# Changes to a minibinder against a RelE/ParE family toxin

Target, a type II toxin-antitoxin system RelE/ParE family toxin from Azospirillaceae: MEVIFAPAAIADLIAIRNYIGHFNPAAARRMALRLRSATQSLADLPDRGRLRRDGARELVAVHPYVIVYDVTPPRVTILRVWHGAQNRP

Starting binder, 67 residues: SKITKYDVQNILFALFLAGKFGEEAKKLIKKYIKKAGDDEELKEYLEELLKIIEEAEKNEEEEEEEQ

Folding the sequences together gives this model.
Amino acid sequence: MEVIFAPAAIADLIAIRNYIGHFNPAAARRMALRLRSATQSLADLPDRGRLRRDGARELVAVHPYVIVYDVTPPRVTILRVWHGAQNRP
Amino acid sequence: SKITKYDVQNILFALFLAGKFGEEAKKLIKKYIKKAGDDEELKEYLEELLKIIEEAEKNEEEEEEEQ
């Protein structure tokens, strides 16, 4: 299955890289590698994330970030990537 | 031989890992827009990426200056 990043998810990745990179460039690189690996795994395992009420899925494989994605075969679309603490009520 | 959204994303991740996301990414996206030819979907995707990168650069500058 093909994994595609929506433009908003690319913007989220840029913000994450810039934020972490201000404090620790090596950690920013390691985080980017983890996010790439987790999102690419969805090509083979699209049901890894839990199903949301609106039909999207959430994968929390890269603490503290939540990968929000949609499965529309033959495509997985990464919708957003944001910090889990910001999404918890 | 054709460039796909997947190929673009792999290249952007490589630049992202190298810390060279700004100007090099924009230059590469512009090159691929020209190479996309009649692939309207790919062109729209690439143009949106370019816009987002440019907006992110502007927003970062404004946030640093506004207190």

The site combined a target strand (Val3 to Phe5) with helical surfaces bearing nonpolar residues such as Pro7, Leu13, Ile14 and Ala32, along with Arg17 and Arg36. The binder met it mainly through helices 1 and 3. Below, residues belong to the binder unless marked as the target's. All structures and binding outcomes were computed, not measured.

## F21M+E66N

The verdict on F21M+E66N was a predicted stabilization of binding, making this mutant the incumbent, the best design so far. In the loop, Met21 replaced Phe21 against target Ile14, where its flexibility may have eased the fit. Position 66 had no lasting contact. Elsewhere, Gln9 and Leu17 gained hydrogen bonds and Glu60 lost one. Neither change was tested alone.

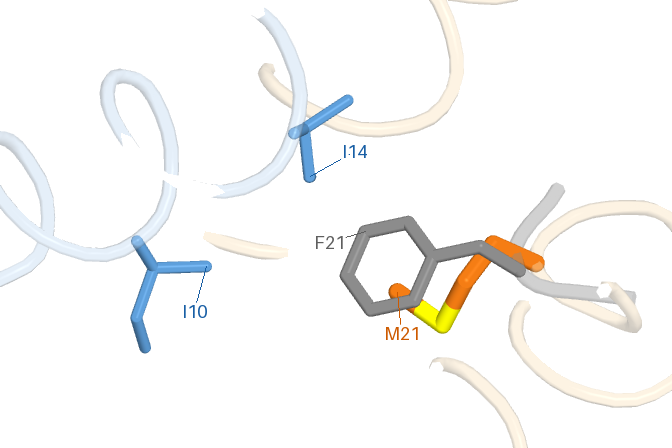
F21M beside target Ile10 and Ile14, with the old side chain gray, the new one orange and target residues blue. The close-ups each come from a single predicted structure, whose polar contacts are dashed; the text follows the consensus of the predictions, so the two can differ.

## Y6F+A14L+Y45F+E48Q

With Y6F+A14L+Y45F+E48Q, predicted binding fell sharply. No reliable complex emerged. In the incumbent, Tyr6 lay against target Glu2, Glu48 met target Pro7, and Tyr45 hydrogen-bonded to the backbone of target Phe5. Removing the Tyr45 hydroxyl or enlarging Ala14 could have contributed.

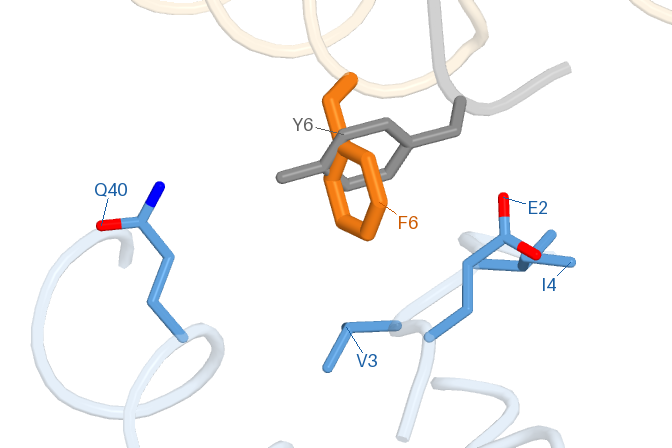
Y6F near target Glu2, Val3 and Ile4.

## F13L+F16I

Given F13L+F16I, the model expected essentially unaltered binding, and the incumbent stayed. In helix 1, Leu13 retained target Phe5 but lost target Leu13 and Arg36, while Ile16 shifted its packing to target Ile14. New contacts from Tyr6 and Met21 may have offset the loss of the rings.

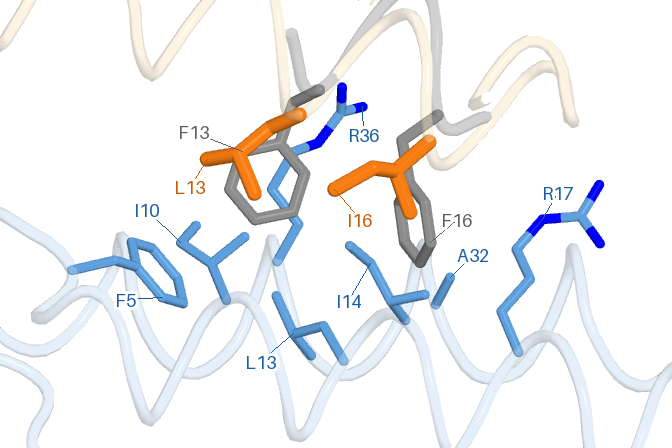
F13L+F16I among target Phe5, Leu13, Ile14 and Arg36.

## F13Y+E48G+L49A+I52T

F13Y+E48G+L49A+I52T was predicted to destabilize binding severely. The mutant could not be placed with confidence. Glu48, Leu49 and Ile52 in helix 3 had covered target Pro7, Ile10 and Ala11. Smaller side chains probably eroded that patch, although glycine's poor helix propensity or the new hydroxyl at position 13 might also have mattered.

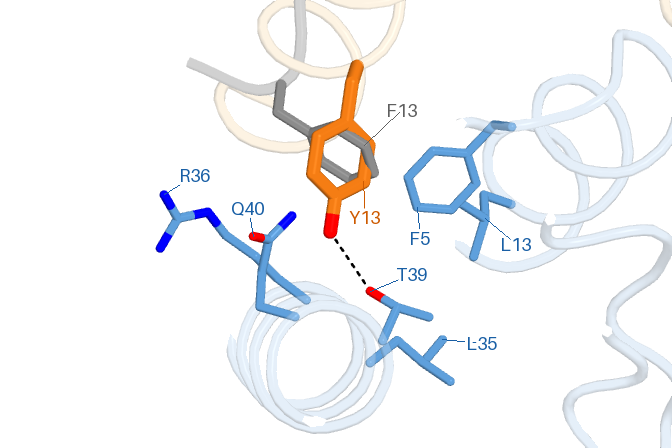
F13Y near target Phe5, Leu13 and Arg36.

## F16I+L17E

Modelled binding went up with F16I+L17E, and both changes were kept. Like leucine, Glu17 rested against target Ala32 and Leu33, but its carboxylate added a salt bridge to target Arg36. Ile16 traded target Leu13 and Ala32 for target Ile14 while retaining its backbone hydrogen bond to target Arg17. Charge pairing was a plausible contributor, though it was not isolated.

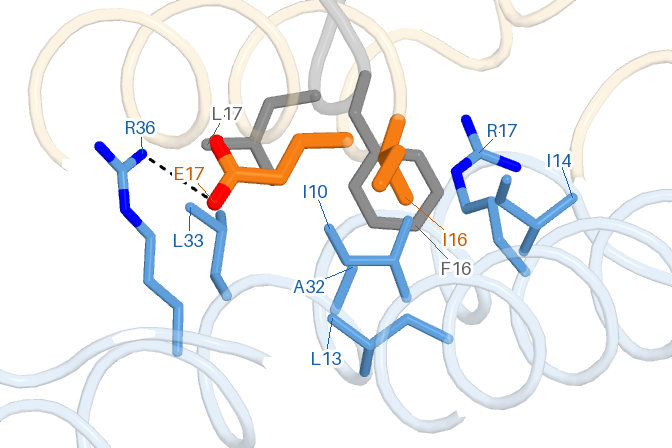
F16I+L17E among target Ile14, Arg17, Ala32, Leu33 and Arg36.

## L12A

For L12A, the model expected diminished binding. Leu12 in helix 1 had only grazed target Ile10, and alanine made no persistent contact. So small a contact hardly explained the loss; leucine may also have supported the binder's own packing.

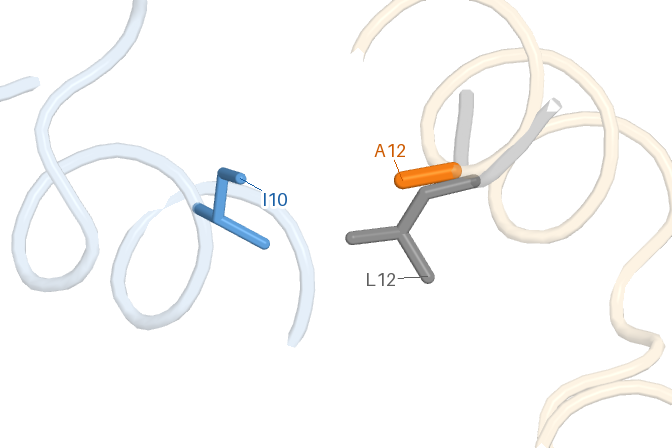
L12A beside target Ile10.

## E17G+E60N

The computed verdict on E17G+E60N was weaker binding. Gly17 preserved the backbone hydrogen bond to target Arg17 but gave up the salt bridge and nonpolar packing. In helix 3, Asn60 lost the hydrogen bond to target His22 and only brushed target Asn18. Either loss could have been responsible.

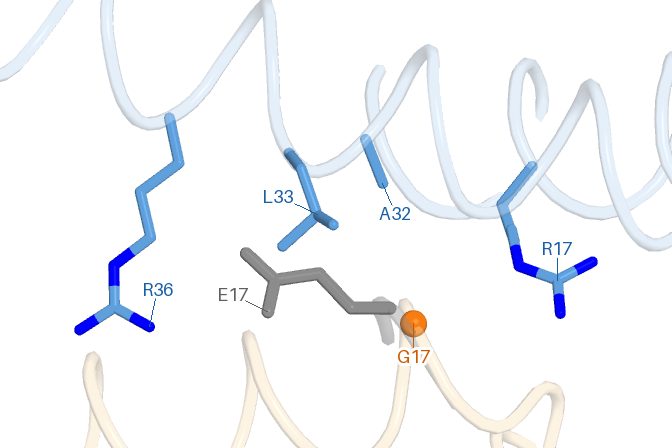
E17G near target Arg17, Ala32, Leu33 and Arg36.

## E17N+A56F

Predicted binding stayed about level with E17N+A56F, which was not adopted. Short, neutral Asn17 lost the salt bridge and made only glancing contacts. Phe56 in helix 3, however, spread over target Ala11, Ile14 and Ala15, a surface alanine had scarcely reached. The effects may have cancelled.

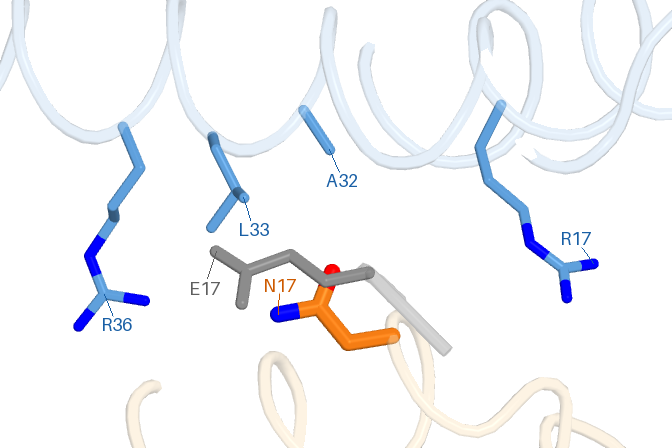
E17N near target Arg17, Ala32, Leu33 and Arg36.

## F13L

Given F13L alone, the model expected improved binding, and this mutant became the incumbent. Leu13 held onto target Phe5 and Arg36 but released target Leu13. Tyr6, Gln9 and Glu17 gained packing against target Ile4, Phe5 and Arg36, respectively, suggesting that the smaller side chain let its neighbours settle closer. F13L+F16I had been neutral with Leu17 present, so the benefit may have depended on context.

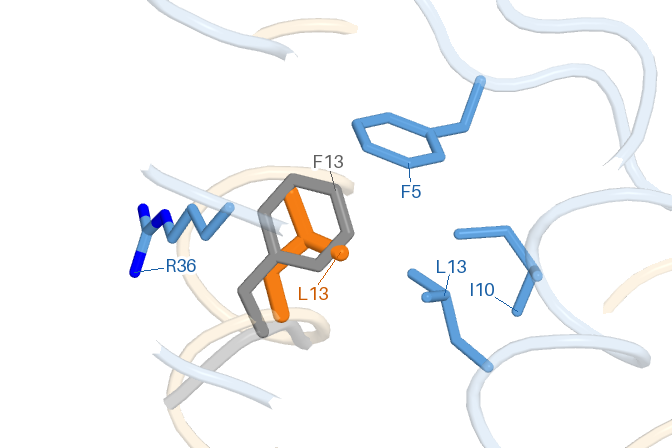
F13L among target Phe5, Ile10, Leu13 and Arg36.

## N10E+I29V

N10E+I29V was computed to stabilize binding and was carried forward. Asn10 in helix 1 had barely reached target Arg36, whereas the longer, negatively charged Glu10 formed a salt bridge with it. Position 29 in helix 2 had no stable target contact before or after, but an indirect effect could not be excluded.

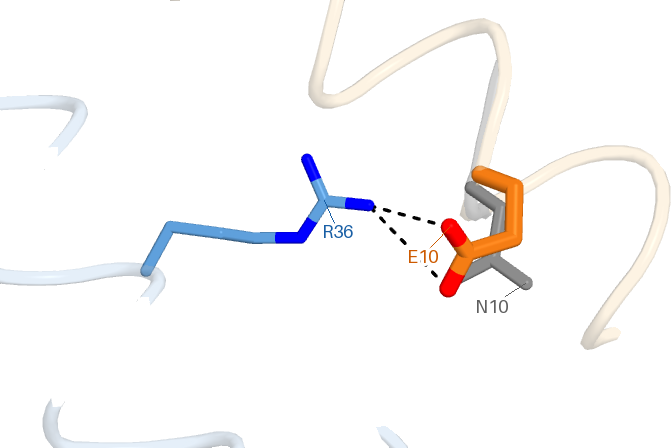
N10E beside target Arg36.

## Y6L+E48Q+E61A+E63A

With Y6L+E48Q+E61A+E63A, predicted binding rose, giving a new incumbent. Leu6 stayed against target Ile4 but dropped tyrosine's contacts with target Glu2. Gln48 still met target Pro7, neither alanine engaged the target, and the Glu10 salt bridge disappeared. These contacts did not explain the gain. Removing clustered negative charges might have steadied helix 3.

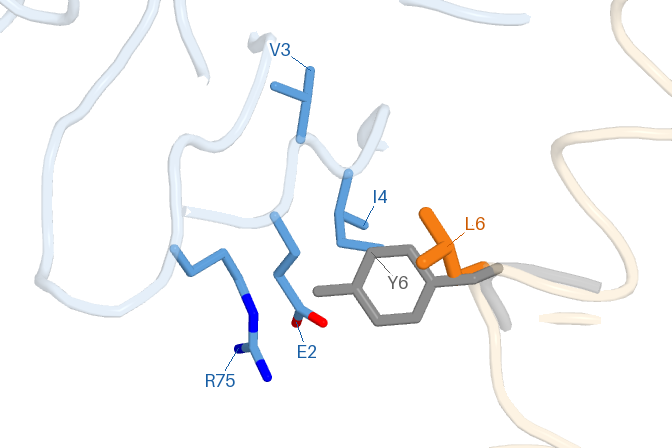
Y6L near target Glu2, Ile4 and Arg75.

## I16A+A18W

For I16A+A18W, the model expected greatly diminished binding. Ala16 kept the backbone hydrogen bond but lost isoleucine's packing against target Leu13, Ile14 and Arg17, and Met21 and Glu60 also lost contacts. Trp18 lay against target Arg29 and the Glu10 salt bridge returned, but these apparently could not compensate for hollowing out the middle of the interface.

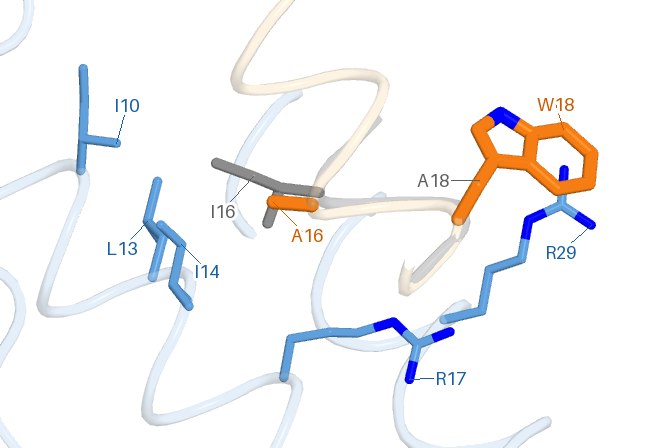
I16A+A18W among target Leu13, Ile14, Arg17 and Arg29.

## Y32F+E60K

The prediction for Y32F+E60K was destabilized binding. Glu60 had contacted target Asn18 and His22, hydrogen-bonding to the latter, whereas Lys60 merely skimmed target Asn18. Position 32 in helix 2 made no steady contact. As with the mutant containing E60N, the result suggested a preference for glutamate at 60 without isolating it.

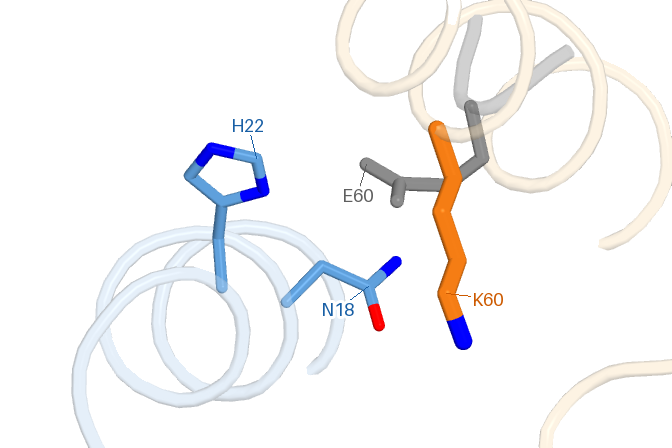
E60K beside target Asn18 and His22.

## Q9H+E17R+A56P+E60Q

Computed binding dropped steeply with Q9H+E17R+A56P+E60Q. No trustworthy bound structure was obtained, leaving several possible causes. Gln9 had hydrogen-bonded to the target strand, E17R would put a positive charge near target Arg36, and proline could disrupt helix 3. Gln60 also altered the partner of target His22.

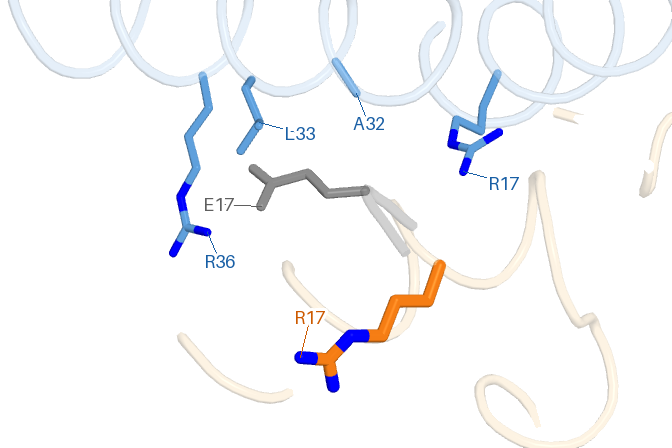
E17R, laid onto the incumbent's pose, near target Arg17, Ala32, Leu33 and Arg36.

## E10Y+L13F

Given E10Y+L13F, the model expected reduced binding. Tyr10 found no lasting partner. Phe13 regained target Leu13, but Ile16 lost that same residue, and Met21 and Leu49 also shed contacts, although Leu12 gained one. Together with F13L alone, this suggested that the ring hindered its neighbours' fit.

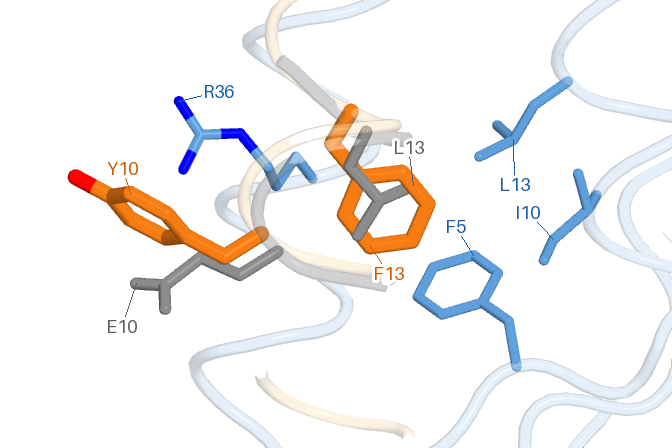
E10Y+L13F near target Phe5, Leu13 and Arg36.

## K5M+I52F

K5M+I52F was modelled as destabilizing for binding. Met5 in helix 1 only grazed target Ile4, against which lysine had packed. Phe52 kept target Pro7 but exchanged target Ala11 for Ala8, while Ile53 reached target Ile14. Looser strand packing or a poorly fitting ring could have accounted for the loss.

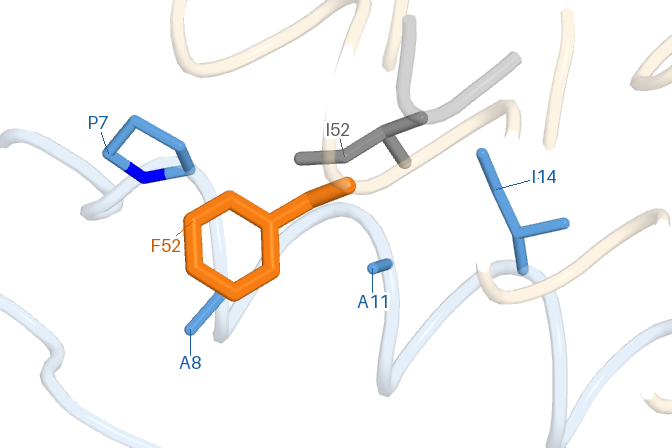
I52F among target Pro7, Ala8, Ala11 and Ile14.

## The resulting design and what the target wanted

The best design carried Y6L+N10E+F13L+F16I+L17E+F21M+I29V+E48Q+E61A+E63A+E66N. It was predicted to bind far better than the starting binder, with a confidently modelled interface.

Final sequence: SKITKLDVQEILLALIEAGKMGEEAKKLVKKYIKKAGDDEELKEYLEQLLKIIEEAEKNEAEAEENQ

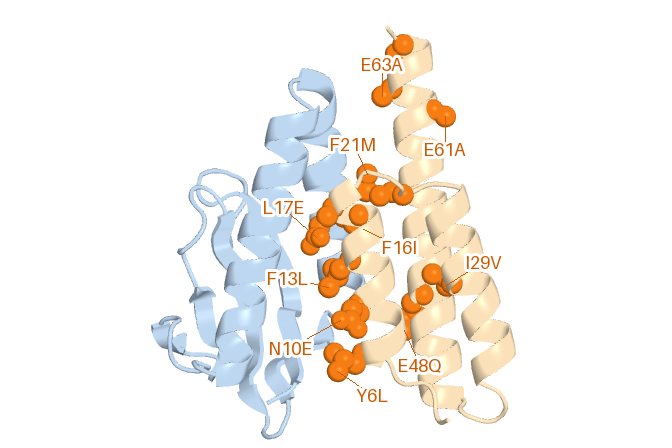
The final complex, with the target pale blue, the binder pale orange and side chains that differ from the start as orange spheres.

The predictions favored medium-sized nonpolar side chains along helix 1 and the following loop: Leu6 on target Ile4, Leu13 on target Phe5, and Ile16 and Met21 around target Ile14, with Leu12 retained. Only the preferences at 12 and 13 were tested by single changes. On helix 3, Gln48, Leu49 and Ile52 covered the patch formed by target Pro7, Ile10 and Ala11.

Around this core, the favored designs had Gln9 and Tyr45 hydrogen-bonding to the target strand's backbone, Glu17 pairing with target Arg36, and Glu60 meeting target His22. The Glu10 salt bridge came and went, so it appeared less essential.

The predictions argued against alanine at 12 and, in the later designs, phenylalanine at 13. Less certainly, because the changes came in groups, they also argued against cutting back 16, 49 or 52, putting a ring at 52, placing glycine at 17 or positive charge at 17 or 60, replacing the strand's hydrogen-bond partners, and introducing glycine or proline into helix 3.